Mutating an antibody Fv against an HMA domain

The target is an HMA domain-containing protein from Pseudomonadota: MKTRTFIAALSLGALSIGQTWAAQTIKMQVDGLVCAFCGSAIEKKLRSNAATDDVLVSLEHKIVALSLKDGQDLADDLLRKQITDAGYLVKSIERVPDTLDSLRAGLKAR

The starting Fv, with VH and VL each numbered sequentially: VH: QVQLVQSGSEVKKPGASVTVSCKASGYNFTNSFVHWVRQAPGQGLEWIGWIYIDIDLKNYGQKFEDRVSMTRETSISTAYMELRSLRSDDTAVYYCLTVYMDAGRLIEYWGQGTLVTVSS VL: DIQMTQSPSTLSASVGDRVTITCRASQTISSFLAWYQQKPGKAPNILIYKASILQNGVPARFSGGGSGTEFTLTISGLQPDDFATYYCQQMYSHSTTFGQGTKVEIK

Co-folded model of the target and the binder:
């Protein structure tokens, strides 16, 4: 079993327990992705968050994902606002154990 | 009511520059794209580039990359396109258009067009 | 850049006809294609986006289909108002491109 937990202090936001994970990926299902240049706006807004490590936007699969820096998180309401401000709808938000590279590979195999 | 009002027609000599303005109203200008598209007399539509207003993010067509600049002034809801080193084959009607999403639907409005004539 | 090729370049038809315009992309663009109608002296109007979704206010006689590299615009029961030039546009790449246009003329 591969378990990664990071320790967060509320103001600095990190949980770390020994043999646990240090980073999370937030995966979002979105609607309204009808143009590639619209994906650039979403990506730029998400990268503006200090906690964001990297971003994946897949127009074909209606998926927007980001990796978080170690011990960081982003509120669901902030993410919904950023996506909605770009003109799109957020259908779901989940934290997943996958890396962005794993998600990219999975989308290409489809 | 969405409206895009462009600046008036221009006559230029080869080698000059032109700036076309596009004043927006009736929607959230900041959270939108403005595209610039041109159409030479009797010809088809040619995309020049886009600007995403909020963060001044731009992408230009490869044909225009060395000669075009797209800017905006958010306080007056106006986008600008400058085309430099004009040639006679730059004679065209230049359109701005806004593109944004509303509840997962594409919304698109076009300006009235600006005729730019380049002649000696 | 992704090349968009329309056929035919010109189409002669009569009121009541069913007409089909084809647009082919040089590489897959999934379903990220729009169709426009333009009349002389006017800015284009979007008819269809995402290959098959009608824009609000567009008559139901217009329909779009296809995905990948091959797309169609169909007008079922051509009306006098439909004599115009039609363009496709791929919205897949950041550098979007138009087809060269199809002029629909009265026979």
């Amino acid at each position: 079993m591969k378990t990664r937990t990071f320790i967060a202090a509320l103001s600095l936001g990190a949980l770390s327990i020994g043999q646990t994970w240090a980073a999370q990926t937030i995966k979002m299902q979105v609607d309204g992705l009808v143009c590639a240049f619209c994906g650039s706006a979403i990506e730029k807004k998400l990268r503006s968050n200090a906690a964001t490590d990297d971003v994946l936007v897949s127009l074909e699969h209606k998926i927007v994902a980001l990796s978080l820096k170690d011990g960081q998180d982003l509120a669901d309401d902030l993410l919904r606002k950023q996506i909605t401000d770009a003109g799109y709808l957020v259908k779901s938000i989940e934290r997943v154990p996958d890396t962005l590279d794993s998600l990219r590979a999975g989308l290409k195999a489809r | 009511q969405v409206q895009l009002v462009q600046s008036g027609s221009e006559v230029k000599k080869p080698g000059a520059s032109v700036t076309v303005s596009c004043k927006a109203s009736g929607y959230n200008f900041t959270n939108s794209f403005v595209h610039w598209v041109r159409q030479a007399p009797g010809q088809g539509l040619e995309w020049i580039g886009w600007i995403y207003i909020d963060i001044d993010l731009k992408n230009y067509g490869q044909k225009f990359e060395d000669r075009v600049s797209m800017t905006r002034e958010t306080s007056i809801s106006t986008a600008y396109m400058e085309l430099r080193s004009l040639r006679s084959d730059d004679t065209a009607v230049y359109y701005c258009l806004t593109v944004y999403m509303d509840a997962g639907r594409l919304i698109e409005y076009w300006g009235q067009g600006t005729l730019v004539t380049v002649s000696s | 850049d992704i090349q968009m090729t329309q056929s035919p370049s010109t189409l002669s038809a009569s009121v009541g006809d069913r007409v089909t315009i084809t647009c082919r992309a040089s590489q897959t663009i999934s379903s990220f294609l729009a169709w426009y109608q333009q009349k002389p002296g006017k800015a284009p109007n979007i008819l269809i986006y995402k290959a098959s979704i009608l824009q609000n206010g567009v008559p139901a006689r217009f329909s779009g289909g296809g995905s990948g590299t091959e797309f169609t615009l169909t007008i079922s029961g051509l009306q006098p108002d439909d004599f115009a030039t039609y363009y496709c546009q791929q919205m897949y790449s950041h550098s979007t491109t138009f087809g060269q246009g199809t002029k629909v003329e009265i026979k």

Every structure and every effect on binding described here comes from computation, not from experiment.

The first mutant is VH Asp54Glu, in CDR-H2, where the aspartate makes no lasting contact with the target. It ranks lower than the starting design, which remains the reference. The mutant cannot be placed reliably on the target, so contacts offer no explanation.

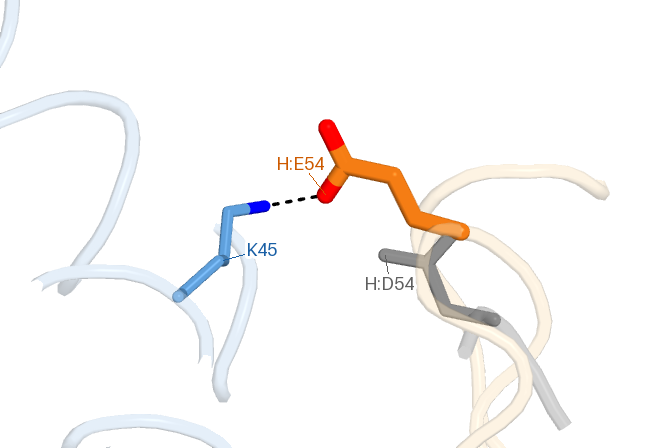
VH Asp54Glu near target Lys45, with the old side chain gray, the new one orange and the target blue. The close-ups each come from a single predicted structure, whose polar contacts are dashed; some don't hold up in repeat predictions, and the text doesn't count them.

VH Leu57Tyr changes a CDR-H2 leucine that only grazes target Ser40. Predicted affinity is much higher, and this mutant becomes the reference. The tyrosine lies against Ser40 and Lys44 on a target helix, probably because its ring spans a gap that leucine cannot. Elsewhere, VH Asn31 and VH Ala103 gain hydrogen bonds to the target backbone at Asp85 and Gly87, respectively, while VL Tyr92 loses one to target Glu60.

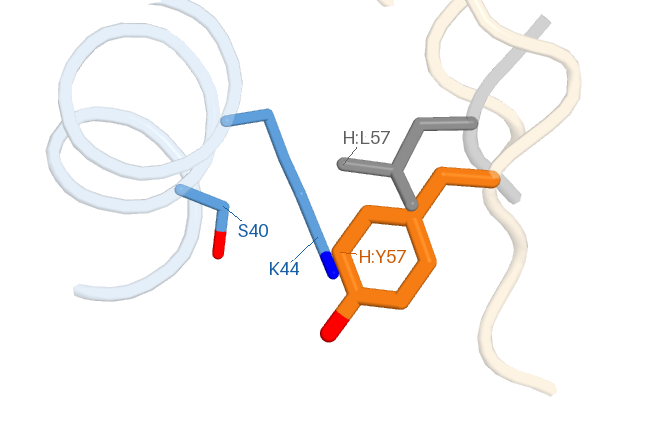
VH Leu57Tyr with target Ser40 and Lys44.

In CDR-L3, VL Met91Leu replaces a residue that rests on target Cys35 and shares a backbone hydrogen bond with target Ala36. The ranking is essentially unchanged, and methionine stays. Leucine preserves both contacts, apparently serving as a hydrophobic residue of similar size.

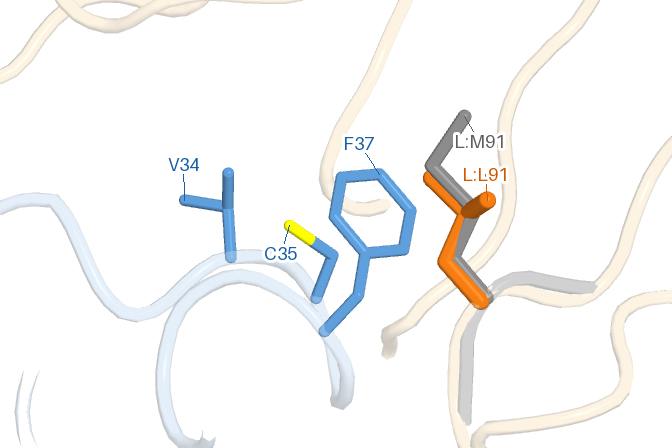
VL Met91Leu with target Val34, Cys35 and Phe37.

VH Asp102Thr/VL Tyr92Glu alters two loosely engaged residues: the aspartate brushes target Gly87, and the tyrosine target Ala36, Leu59 and Glu60. The modelled interface deteriorates, and neither mutation is kept. Both new residues make only marginal contact, and VL Ser30 no longer rests on target Glu60. Repulsion between the two glutamates is plausible, although the mutations' effects cannot be separated.

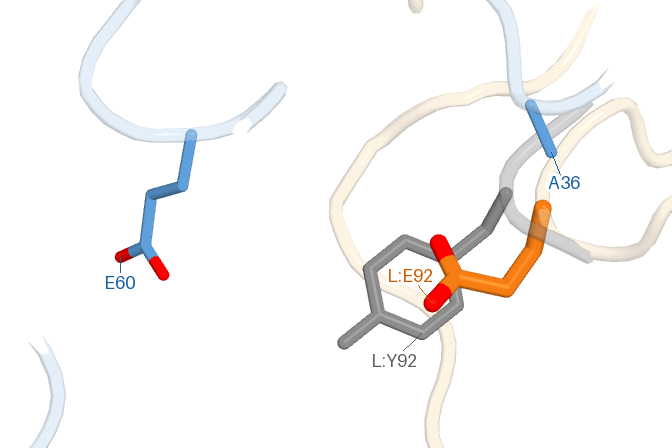
VL Tyr92Glu with target Ala36 and Glu60.

VL Ser30Arg lengthens the CDR-L1 residue that touches target Glu60. Predicted affinity stays about the same, so the reference stands. Arginine keeps the contact and adds a salt bridge, whose benefit may be offset by the cost of desolvating and ordering a flexible side chain.

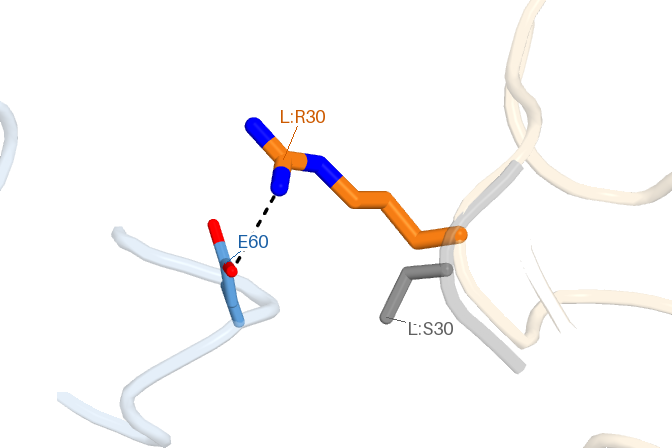
VL Ser30Arg with target Glu60.

VL Tyr92Phe removes the hydroxyl from the ring that skims target Ala36, Leu59 and Glu60. The mutant ranks about level with the reference and is set aside. Phenylalanine grazes only target Ala36, and the hydroxyl seems to contribute little.

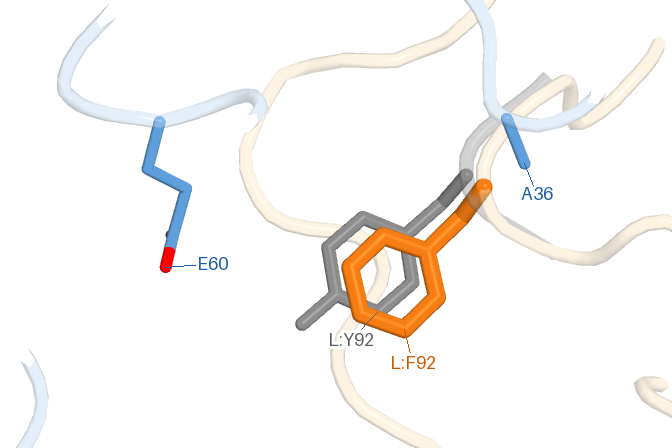
VL Tyr92Phe with target Ala36 and Glu60.

VL Met91Tyr puts a ring where methionine meets target Cys35 and Ala36. It ranks far lower and is discarded. No dependable binding geometry emerges, but since leucine is tolerated, the site may be too tight for a rigid aromatic group.

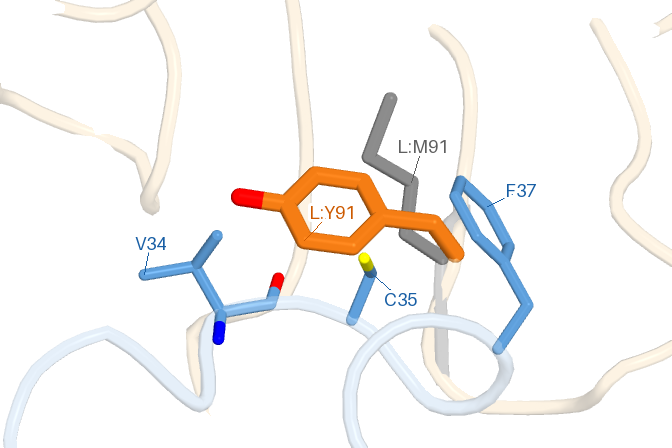
VL Met91Tyr, superposed on the reference pose, with target Val34, Cys35 and Phe37.

In CDR-H3, VH Asp102Trp replaces the aspartate that lightly touches target Gly87. Predicted affinity is much lower, and aspartate is retained. The mutant's placement is uncertain, leaving open whether added bulk or lost charge is responsible.

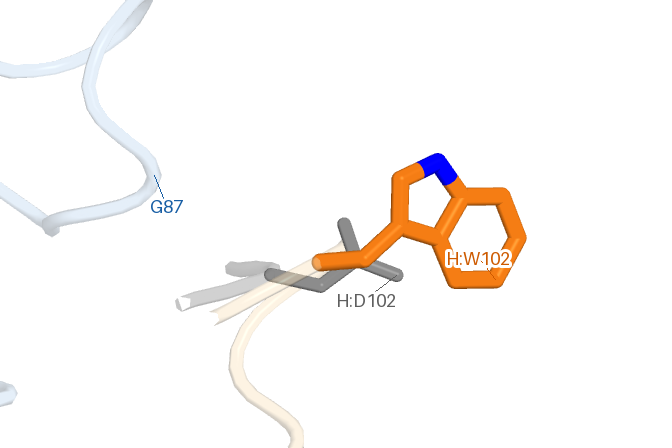
VH Asp102Trp, superposed on the reference pose, with target Gly87.

Next comes VH Met101Ile/VL Tyr92Arg. The methionine contacts target Gly32, Val34, Gly87 and Tyr88, while the tyrosine still skims target Ala36, Leu59 and Glu60. The modelled interface improves, and both mutations enter the reference. Isoleucine fits against target Cys38, Gly87 and Tyr88, and arginine lies along target Leu59 and forms a salt bridge with target Glu60. VH Asn31 gains a hydrogen bond to the backbone of target Ala86, though VH Tyr57 leaves target Ser40. Charge complementarity and altered hydrophobic packing may both help, but neither mutation is tested alone.

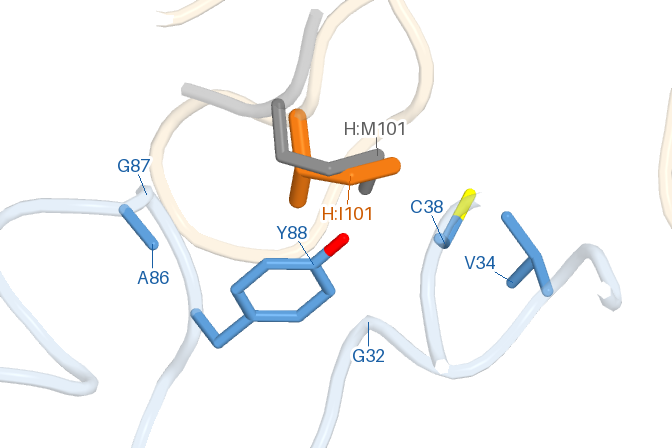
VH Met101Ile with target Val34, Cys38, Gly87, Tyr88 and their neighbours.

VH His35Tyr/Gly104Phe replaces a histidine that abuts target Phe37 and a glycine whose backbone hydrogen-bonds to that of target Gly87. The pair ranks lower and is dropped. Tyrosine scarcely meets target Phe37, and phenylalanine reaches target Leu89 but forfeits the backbone bond. Although packing around target Ser40 increases, VH Ala103 and VH Asn31 also lose their bonds to target Gly87 and Ala86. The loop may need glycine's flexibility, but either mutation could be at fault.

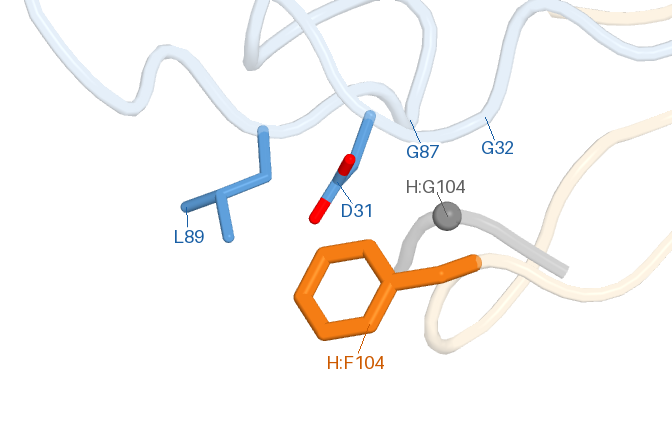
VH Gly104Phe with target Asp31, Gly32, Gly87 and Leu89.

VH Tyr52His exchanges the CDR-H2 ring that covers target Ala41. The modelled interface deteriorates sharply, and tyrosine stays. Without a trustworthy model of the complex, poorer coverage by the smaller, more polar ring is only a conjecture.

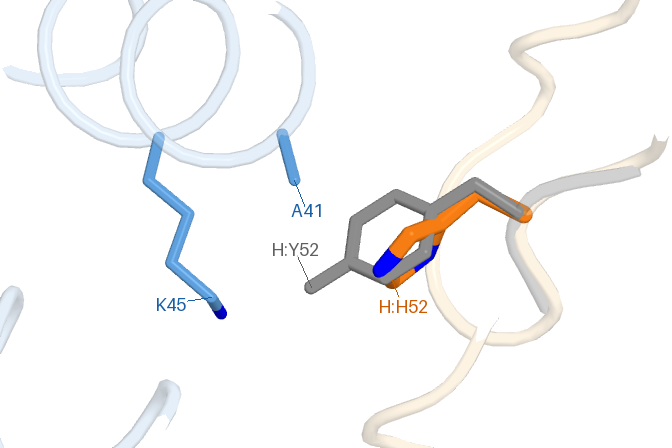
VH Tyr52His, superposed on the reference pose, with target Ala41 and Lys45.

VH Tyr52Asp places a carboxylate at the same contact with target Ala41. Predicted affinity is far lower, leaving the reference unchanged. Aspartate hardly reaches the alanine, and VH Asn31 loses both its packing and its hydrogen bond at target Ala86. Together, the two substitutions suggest that this patch of helix prefers a broad, largely nonpolar surface.

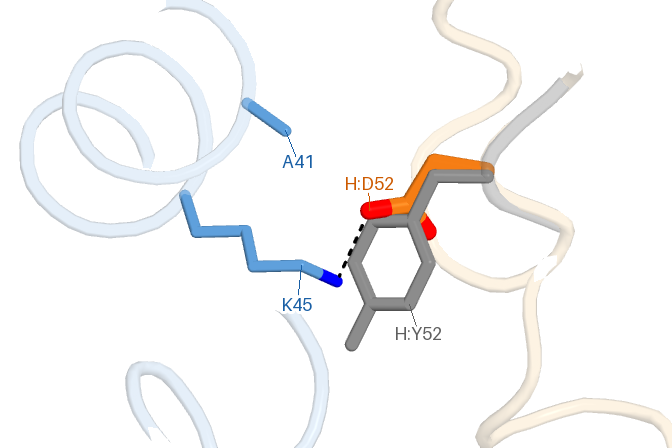
VH Tyr52Asp with target Ala41 and Lys45, the reference binder superposed on the mutant's pose.

In VH Ala103Tyr/VL His94Asp, the original alanine shares a backbone hydrogen bond with target Gly87, and the histidine touches target Ala36 and hydrogen-bonds to target Ser40. The mutant ranks higher and becomes the reference. Tyrosine retains the backbone bond, while aspartate bonds to both target Ser40 and the backbone of target Phe37. VH Tyr57 regains target Ser40, and VL Thr96 loses contact with target Phe37. A carboxylate plausibly suits the free backbone amides at the start of a helix, though the gain belongs to the pair.

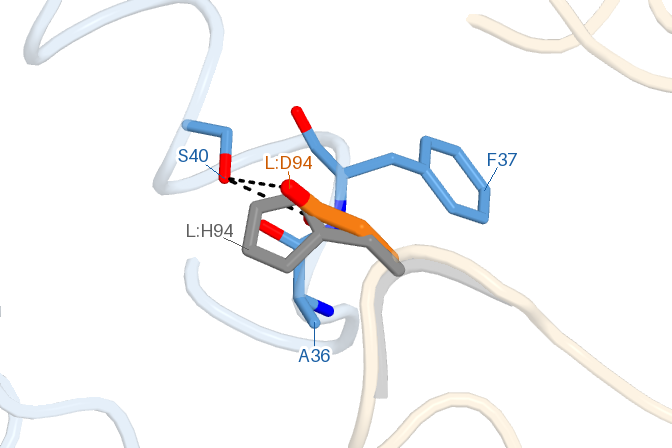
VL His94Asp with target Ala36, Phe37 and Ser40.

VH Tyr57Ser/VL Met91Leu changes the tyrosine lying on target Ser40 and Lys44 and the methionine contacting target Cys35, Ala36 and Phe37. It ranks much lower, and neither mutation is adopted. Serine only brushes target Lys44, whereas leucine keeps methionine's contacts. Because the leucine alone is neutral in an earlier reference, loss of the tyrosine ring is the likely cause.

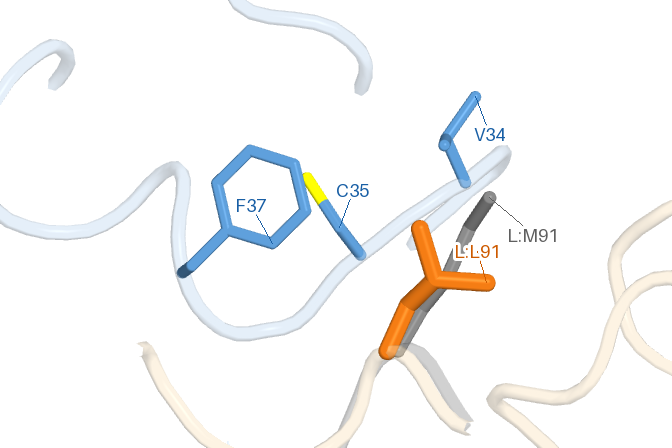
VL Met91Leu with target Val34, Cys35 and Phe37, the reference binder superposed on the mutant's pose.

VH His35Gln returns to the CDR-H1 histidine against target Phe37. Predicted affinity hardly moves, and histidine is kept. Glutamine makes only a glancing contact, which perhaps matters little because other binder residues surround the same ring.

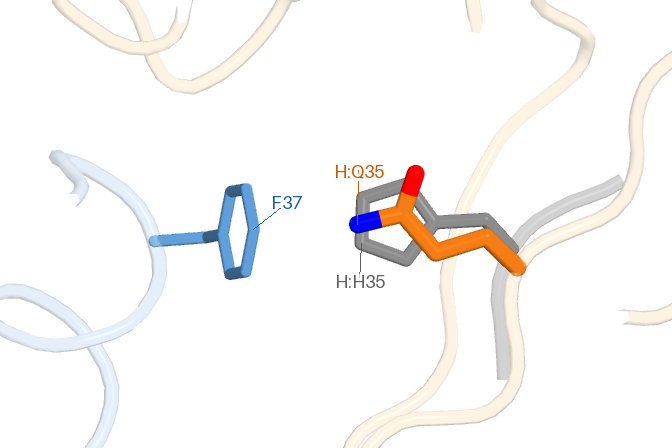
VH His35Gln with target Phe37.

VH Asn31Tyr replaces a CDR-H1 asparagine that hydrogen-bonds to the backbone of target Asp85. The modelled interface improves, and the mutation is carried forward. Tyrosine lies across target Asp85 and Ala86, while VH Ile55 gains contact with target Lys45 and VL Thr96 returns to target Phe37. The broader packing appears to outweigh the lost hydrogen bond.

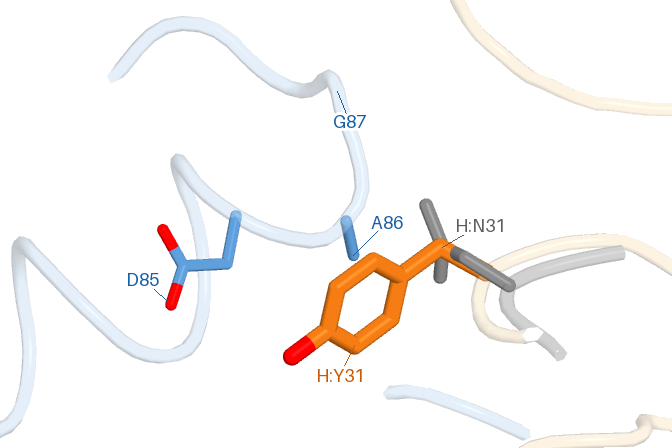
VH Asn31Tyr with target Asp85, Ala86 and Gly87.

The best design thus combines VH Asn31Tyr/Leu57Tyr/Met101Ile/Ala103Tyr with VL Tyr92Arg/His94Asp. It ranks far higher than the start, and its interface is predicted with confidence.

Its sequence is: VH: QVQLVQSGSEVKKPGASVTVSCKASGYNFTYSFVHWVRQAPGQGLEWIGWIYIDIDYKNYGQKFEDRVSMTRETSISTAYMELRSLRSDDTAVYYCLTVYIDYGRLIEYWGQGTLVTVSS VL: DIQMTQSPSTLSASVGDRVTITCRASQTISSFLAWYQQKPGKAPNILIYKASILQNGVPARFSGGGSGTEFTLTISGLQPDDFATYYCQQMRSDSTTFGQGTKVEIK

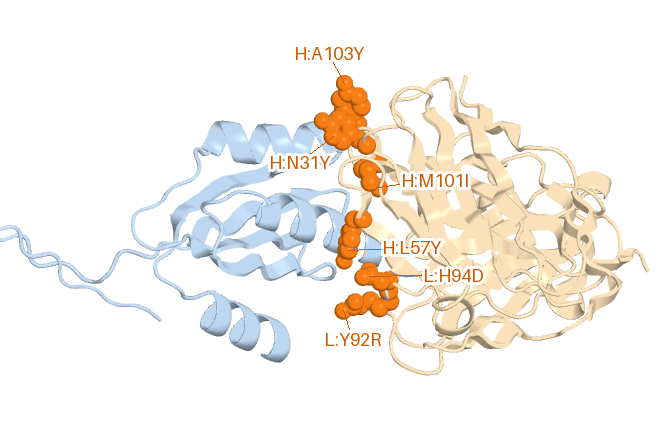
The final complex, with the target pale blue, the binder pale orange and the mutated side chains as orange spheres.

Against this target, the predictions favor a largely hydrophobic cradle. VH Phe33, Trp50 and Val99 surround target Phe37, VH Ile101 meets target Cys38 and Tyr88, and VH Leu106 joins VL Phe32 and Tyr49 over target Val34. Beside target Cys35, VL position 91 accepts methionine or leucine. Tyrosines are favored on the target's helices, most clearly at VH 52 and 57, which cover target Ser40, Ala41 and Lys44, and also at VH 31.

Around this core, the favored polar contacts are VL Arg92 with target Glu60 and VL Asp94 with target Ser40 and the Phe37 backbone, although each arises in a double mutant. VH Tyr103 and Gly104 hold target Gly87 through their backbones, and VH Asp54 pairs with target Lys45. An added salt bridge is not always rewarded, as VL Arg30 shows. The predictions argue against smaller polar residues at VH 52 or 57, tyrosine at VL 91, tryptophan at VH 102 and glutamate at VH 54, and, less certainly, against an acid at VL 92 or large rings at VH 35 and 104.